# Reshaping a nanobody against a polyketide cyclase

The target was a polyketide cyclase from Actinomycetes, or possibly one domain of it.

Target sequence: MPTVRRTVTTTAPPTRVLPYLLDFENAVEWDAGTVTCELLSGDGSPGTVWHNVSKFAGRTVDLDYTLESVADHGFVIVGRNETTTSRDTITVSPDGAGSSVDYTAEFSFTGLGRWLWPVAMPLLSKLGNDTARTLKSALDRL

The binding site was a helical surface flanked by loops and strands, with a nonpolar patch beside several charged side chains. The binder was a nanobody of 114 residues.

Starting nanobody: QVQLQESGGGLVQAGGSLRLSCAASGSDLRIKAPGWYRQAPGKQREFVAISFAVVAMYAGSVKGRFTISRDNAKNTVYLQMNSLEPEDTAVYYCNVPRRLVDYWGQGTQVTVSA

Backbone model:
Amino acid sequence: MPTVRRTVTTTAPPTRVLPYLLDFENAVEWDAGTVTCELLSGDGSPGTVWHNVSKFAGRTVDLDYTLESVADHGFVIVGRNETTTSRDTITVSPDGAGSSVDYTAEFSFTGLGRWLWPVAMPLLSKLGNDTARTLKSALDRL
Amino acid sequence: QVQLQESGGGLVQAGGSLRLSCAASGSDLRIKAPGWYRQAPGKQREFVAISFAVVAMYAGSVKGRFTISRDNAKNTVYLQMNSLEPEDTAVYYCNVPRRLVDYWGQGTQVTVSA
């Protein structure tokens, strides 16, 4: 099962970083490829759902992201549609006056995707690199 | 635009308690990580507490004495301040982080006398 992991450092402290990332509508600012990300239901606690519309490989991809768990050091959010599951684990640690953010995405695919995902890995890796850059830029503005 | 209105400040003796309230209006969906900051005369505004999801974080100087809570149905966040010390004297500001700019209330004065 394919996994993308990136670590980003930022000048913003964890008390700014973690709430910013948990407000998942903000993904339009930091998540490369995201076109819209809108709250569907919930109050920010586990079980909260956002509808995410992204571009990937020239196509529009929709996922519903459900907040699975949250702690004072990070959270887990799971995106799903009929063919794809993305389990994203975000950890925020102090780094001097700023923060270190570890973003790990674990992907699962159904149908033909379970056979063809190796072909998509270069694109997923590029998306991970692009997201690390936009994430750092967004967090450094906090 | 989100508007924030603080209330509950006042004068209290050391060892006493106060409960601050911050009512938000303008957008319910924008209030996801409300928090409190404070500014004493001649000092920079400093972090006090923030509430996000089911988690709260506190400045070390207030941990164990202050409790942040919220009532999403009333779109209101609270700061329960116990065991107040003269060093807690400040204007307390409600804060809601946003994408480009934070929203701030006008502040409420808390004065703790010896």
């Amino acid at each position: 099962m394919p996994t993308v992991r990136r670590t980003v450092t930022t000048t913003a402290p964890p008390t700014r970083v973690l709430p910013y990332l948990l407000d998942f509508e903000n993904a339009v600012e930091w998540d490369a490829g995201t076109v819209t990300c809108e709250l569907l239901s919930g109050d920010g606690s586990p079980g909260t759902v956002w509808h995410n519309v992204s571009k990937f490989a020239g196509r529009t991809v929709d996922l519903d992201y459900t907040l699975e768990s949250v702690a004072d050091h990070g959270f887990v959010i799971v995106g799903r549609n009929e063919t794809t599951t993305s389990r994203d684990t975000i950890t925020v640690s102090p780094d001097g006056a700023g923060s270190s953010v570890d973003y790990t995405a674990e992907f699962s695919f159904t149908g033909l995707g379970r056979w063809l995902w190796p072909v998509a890995m270069p694109l997923l890796s590029k998306l991970g690199n692009d997201t690390a850059r936009t994430l750092k830029s967004a967090l450094d503005r906090l | 635009q989100v508007q924030l209105q603080e209330s509950g400040g006042g004068l209290v003796q050391a060892g006493g308690s106060l409960r601050l309230s911050c009512a938000a209006s303008g957008s319910d969906l924008r209030i996801k990580a409300p928090g409190w900051y404070r500014q004493a005369p001649g000092k920079q505004r400093e972090f006090v507490a923030i509430s996000f999801a089911v988690v709260a974080m506190y400045a070390g100087s207030v941990k164990g004495r202050f409790t942040i809570s919220r009532d999403n149905a009333k779109n209101t966040v609270y700061l329960q301040m116990n065991s107040l010390e003269p060093e807690d004297t400040a204007v307390y500001y409600c804060n809601v982080p946003r994408r480009l700019v934070d929203y701030w209330g006008q502040g409420t004065q808390v004065t703790v006398s010896a």

All structures and outcomes here were predicted by computer rather than measured in a laboratory. Numbering runs sequentially along each chain and follows no antibody scheme.

At the start, all three binding loops (CDRs) met the target. In CDR1, K32 formed a salt bridge with target D23 and A33 rested on target P19. CDR2 covered the patch around target L18, P19, L22 and V70, while framework F47 lay against target T15. In CDR3, R99 paired with target E29 and D102 with target R16.

A script chose the substitutions. Each candidate was built on, and compared with, the best design so far, called the reference.

## 1. F52Y, V55W and D102E

With F52Y, V55W and D102E, the nanobody was predicted to rank far below the reference as a binder.

In CDR2, F52 had covered target L18, P19 and L22, and V55 had rested against target V70, A71 and D72. The substitutions added a hydroxyl and a bulky indole there, and lengthened the acid facing target R16. No reliable binding geometry emerged, and the blame could not be assigned to one change.

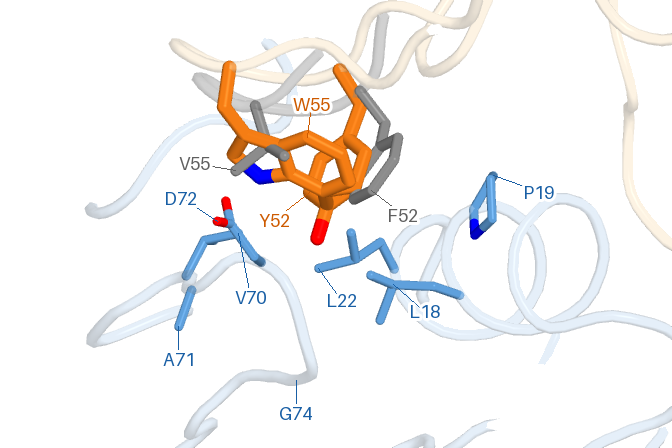
F52Y and V55W near target L18, P19, L22 and V70, with old side chains gray, new ones orange and target residues blue. In every panel, a dashed line is a polar contact in that particular model; the text goes by what most predictions agree on, which may be fewer bonds.

## 2. L29I, A53F, N95E and D102E

The binder was modified through L29I, A53F, N95E and D102E, and its predicted affinity fell sharply.

Binder L29 had no lasting contact, A53 sat against target V70, and binder N95 only grazed target R16, the partner of binder D102. A phenyl ring may have crowded CDR2, or the glutamates may have unsettled CDR3, but the modelled complex was too uncertain to tell.

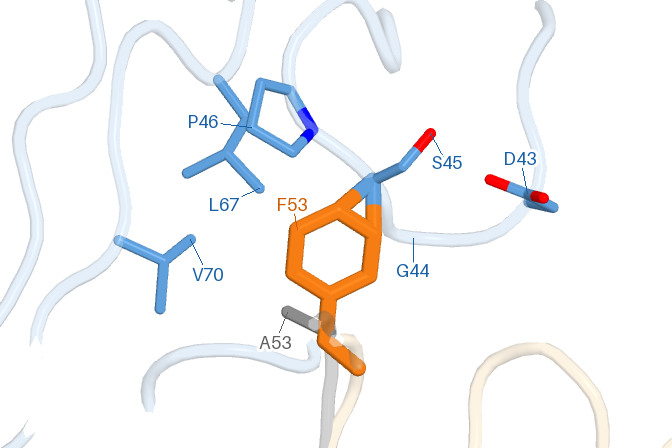
A53F near target G44, S45, P46 and V70.

## 3. A33M

Our calculations indicated that A33M strongly disfavored complex formation with the target.

This CDR1 alanine had set its methyl group against the ring of target P19. With methionine, the binder could no longer be placed with confidence. Since nothing else changed, a reasonable inference is that the space beside the rigid proline was too tight for a long side chain.

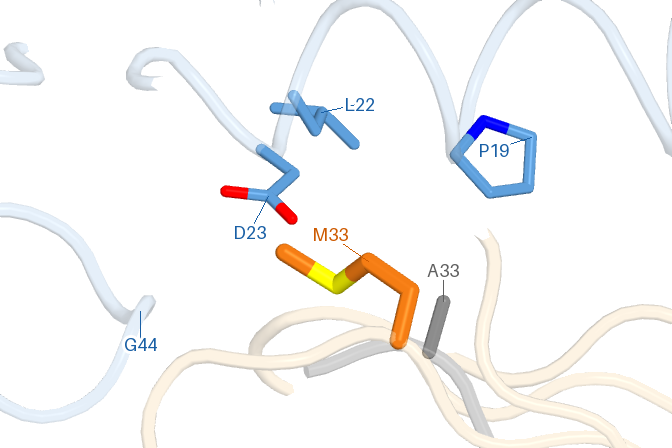
A33M near target P19, L22 and D23.

## 4. I50R, F52Y, V55N and M57T

Together, I50R, F52Y, V55N and M57T in the binder were expected to lower affinity greatly.

These CDR2 residues had covered a largely nonpolar stretch including target T15, L18, P19, L22 and V70. Every replacement was more polar, and no dependable complex resulted. Burying polar groups without partners is costly, which may explain the combined loss.

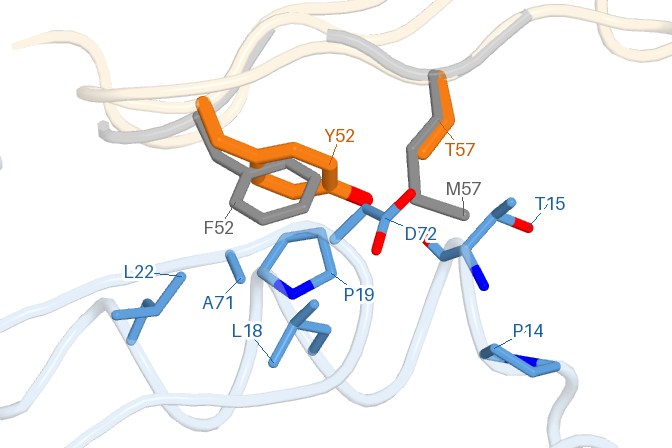
F52Y and M57T, laid onto the earlier design's pose, near target T15, L18, P19 and L22.

## 5. L29M, K32Y, V55A and R99P

Honestly, the mutant carrying L29M, K32Y, V55A and R99P looked like a large step backward in the predictions.

It gave up the positive charges that had paired with target D23 and E29, and shortened the side chain facing target V70. Binder L29 had no stable contact to lose. The missing salt bridges were plausible suspects, but without a trustworthy structure they remained only that.

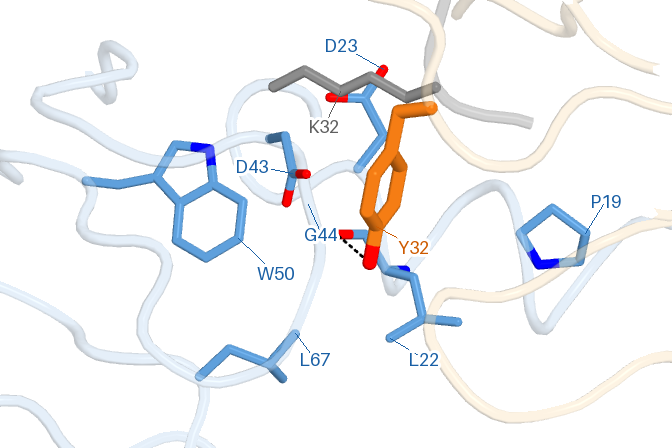
K32Y near target L22, D23, D43 and W50.

## 6. R99G

With R99G, the nanobody was predicted to rank far above the reference as a binder.

The CDR3 arginine had looked useful, lying along target E29 in a salt bridge and hydrogen bonding to the backbone of target E25. Glycine instead used its own backbone to hydrogen bond with target N26, and neighboring binder L100 settled against target E29.

Exposed salt bridges often contribute little, because water competes for both charges. Removing the long side chain probably let the loop seat more closely. This candidate became the reference.

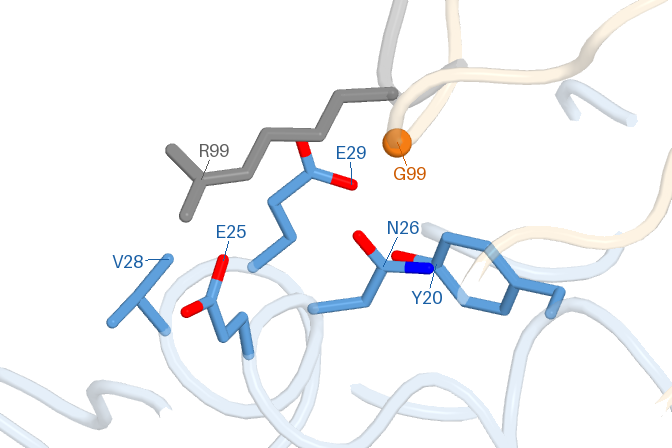
R99G near target E25, N26 and E29.

## 7. I31H, I50Y, N95G and G99L

The binder next received I31H, I50Y, N95G and G99L, and its computed affinity dropped steeply.

In the reference, I31 touched target L39, binder I50 covered target P19, and binder N95 brushed target R16. No convincing arrangement was found for the candidate. Tyrosine may have crowded the proline, or leucine may have displaced the backbone bonded to target N26, though neither was tested alone.

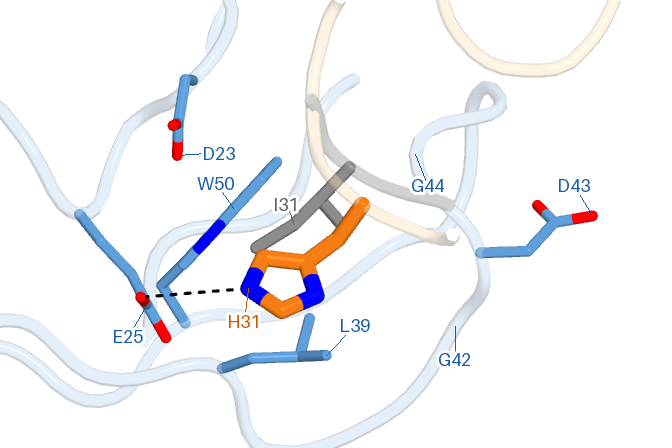
I31H near target D23, L39 and D43.

## 8. A53G

Our calculations indicated that A53G was roughly neutral toward complex formation.

The CDR2 alanine had contacted target L22 and V70, whereas glycine only skimmed target G44 and S45. Binder K32 also lost its close packing against target D23. These losses carried no clear cost, suggesting that the methyl group contributed little. The reference kept its alanine.

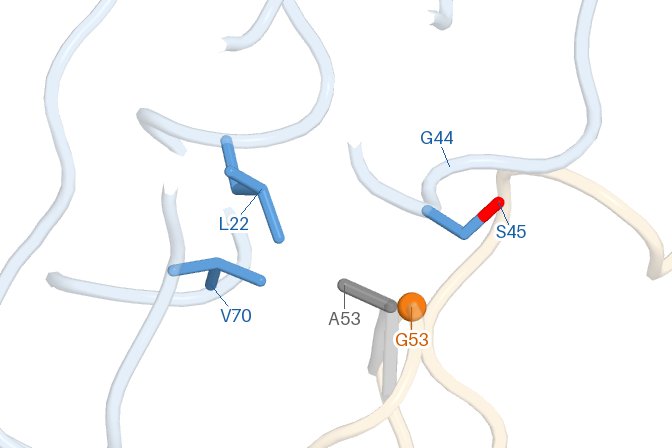
A53G near target L22, G44, S45 and V70.

## 9. A33L

A33L in the binder was expected to reduce affinity for the target severely.

Alanine had still been resting on target P19, and leucine left the binder without a credible placement. Branched leucine thus fared like flexible methionine. Both are nonpolar, so size was the likelier problem.

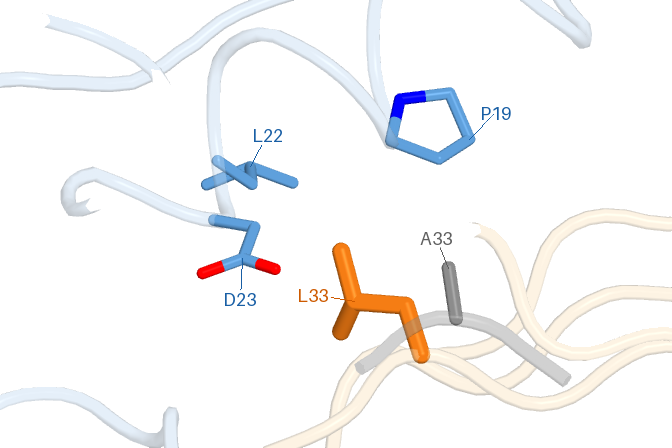
A33L near target P19, L22 and D23.

## 10. I31N, F52Y, P97M and V101R

The mutant with I31N, F52Y, P97M and V101R honestly looked like an improvement in predicted binding.

Where binder F52 had covered target L18, P19 and L22, tyrosine lay against target L22, D23 and G44 and hydrogen bonded to the L22 backbone. Such a partner can repay the cost of burying a hydroxyl. In CDR3, P97 had scarcely reached target R16, but the longer methionine stretched across target R16, P19 and Y20. Binder N31 kept the contact with target L39, and binder position 101 still had no persistent partner.

Elsewhere, binder K32 gained a salt bridge with target E25, binder A53 shifted from target V70 to G44 and S45, and binder V55 left target A71 and D72.

The tyrosine and methionine offered the most visible explanations, but neither was isolated, and F52Y had also appeared in two poor candidates. All four substitutions passed into the new reference.

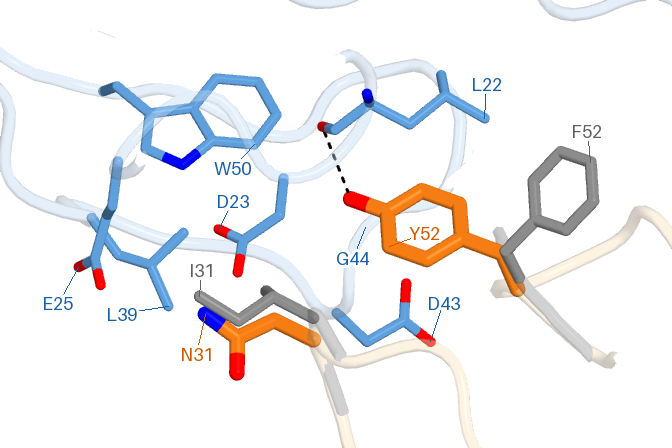
F52Y and I31N near target L22, D23, L39 and G44.

## 11. P34A, M57L and R98F

With P34A, M57L and R98F, the nanobody likely ranked above the reference as a binder, according to the predictions.

Only position 57, in CDR2, consistently touched the target. Methionine had reached target T15, L18 and P19, and leucine kept T15 and P19. Binder V55 gained contact with target L22, while packing was lost between binder K32 and target D23, and between binder A33 and M97 and target P19.

These contacts did not explain the gain. The substitutions at binder positions 34 and 98 may have acted indirectly, through loop shape. All three were carried forward in the new reference.

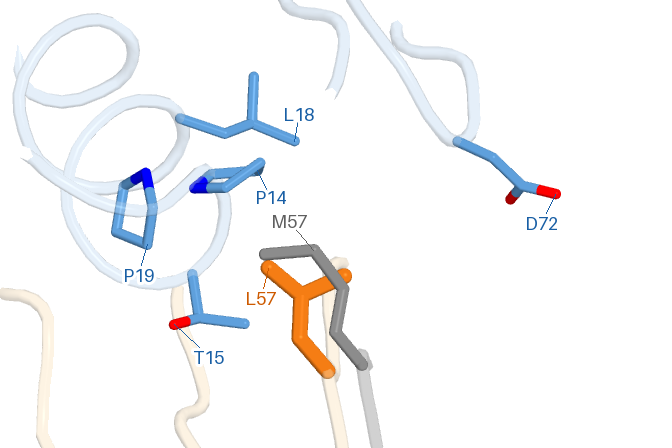
M57L near target T15, L18 and P19.

## 12. G99R

Through G99R the binder regained its original arginine, and its predicted affinity fell.

Arginine hydrogen bonded to target N26 in place of glycine's backbone and leaned on target E29, without restoring the old salt bridge. Meanwhile, binder L100 lost its backbone hydrogen bond to target E29. The reversal supported the idea that a side chain here interferes with how CDR3 seats. Glycine stayed.

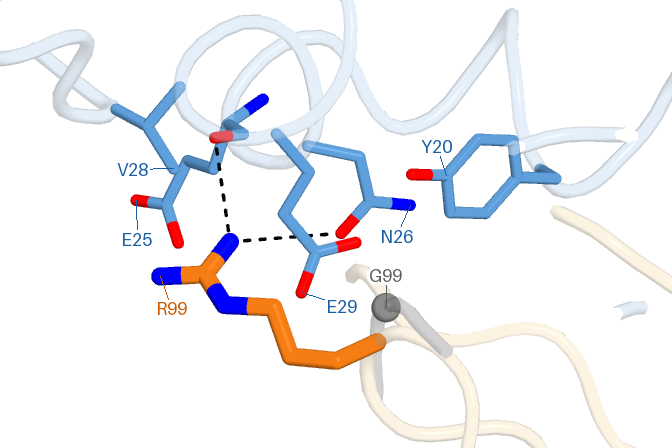
G99R near target Y20, N26 and E29.

## 13. N31I, G99Y and D102F

Our calculations indicated that N31I, G99Y and D102F together heavily disfavored complex formation.

Each replaced residue had made a polar contact: N31 a hydrogen bond to target D23, binder G99 a backbone hydrogen bond to target N26, and binder D102 a salt bridge with target R16. Isoleucine and phenylalanine side chains cannot make such bonds, and tyrosine may have crowded CDR3. The structure was too uncertain to separate these possibilities.

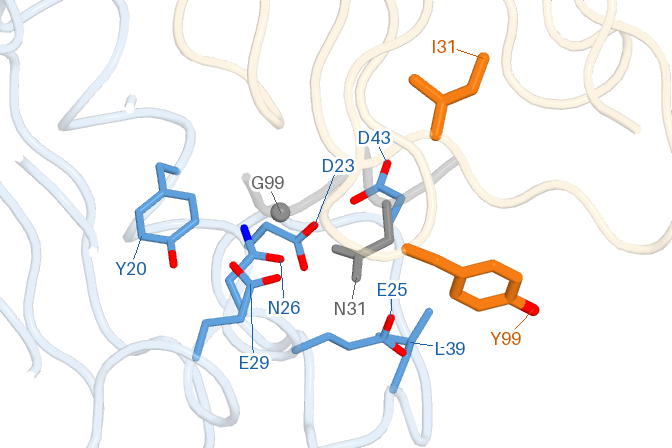
N31I and G99Y, laid onto the earlier design's pose, near target D23, N26, E29 and L39.

## 14. R30P, A33T, M97L and L100I

R30P, A33T, M97L and L100I in the binder were expected to weaken affinity by a wide margin.

Proline lost the contact that binder R30 had made with target D43, although binder N31 picked it up. Binder T33 pressed on target P19, which alanine had by now only grazed. Binder L97 kept target Y20 but traded target R16 for L142. Binder I100 preserved leucine's contacts with target Y20, E29, A138, R141 and L142, including the backbone hydrogen bond to E29.

So much survived that the contacts hardly accounted for the drop. Crowding at binder position 33 would fit the earlier results, and proline may have strained CDR1. The reference was retained.

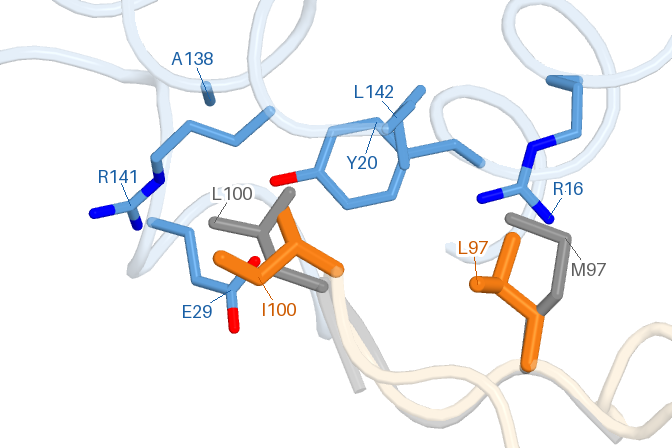
L100I and M97L near target R16, Y20, R141 and L142.

## 15. A33N, G99I and L100R

Frankly, the mutant combining A33N, G99I and L100R looked like a major step backward in the calculations.

It enlarged the small residues facing target P19 and N26, and put a positive charge where leucine had nestled among target Y20, A138, R141 and L142. Crowding and repulsion from target R141 were both plausible, but no well-defined complex emerged to support either.

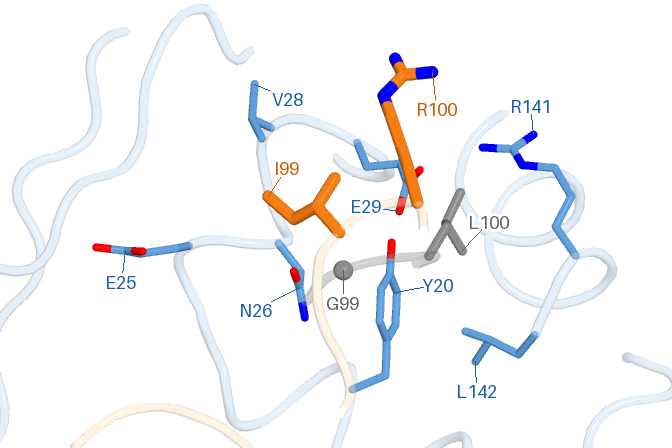
L100R and G99I near target Y20, N26, E29 and R141.

## The final design and what the target wants

The best design was candidate 11, predicted to bind far better than the starting nanobody. It carried I31N, P34A, F52Y, M57L, P97M, R98F, R99G and V101R, and its interface was modelled with confidence.

Final nanobody: QVQLQESGGGLVQAGGSLRLSCAASGSDLRNKAAGWYRQAPGKQREFVAISYAVVALYAGSVKGRFTISRDNAKNTVYLQMNSLEPEDTAVYYCNVMFGLRDYWGQGTQVTVSA

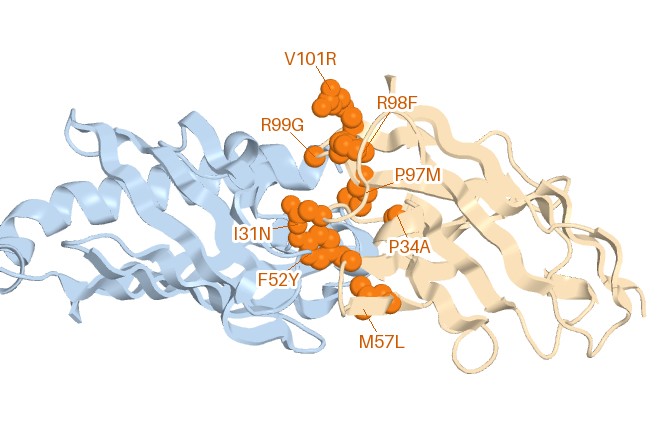
The whole final complex, with the target pale blue, the binder pale orange and side chains that differ from the start as orange spheres.

The predictions most clearly favored small residues at two binder positions, both tested by single substitutions. Glycine at 99 beat arginine in both directions, apparently by letting the backbone approach target N26. Alanine at 33, beside target P19, was far preferable to methionine or leucine. At binder position 53, alanine and glycine served about equally.

The favored design covered target T15, P19 and L22 with nonpolar binder residues F47, I50, V55 and L57. Binder M97 spanned target R16 and Y20, and binder L100 sat among target Y20, A138, R141 and L142. Polar groups had matching partners: binder Y52 with the target L22 backbone, binder N31 with target D23, binder K32 with target D23 and E25, and binder D102 with target R16. These preferences are less certain, since they rest on modelled contacts and grouped substitutions.

Overall, the predictions favor keeping that nonpolar cover and its polar partners, while avoiding bulk at binder positions 33 and 99 and, more tentatively, charge at 50 and 100.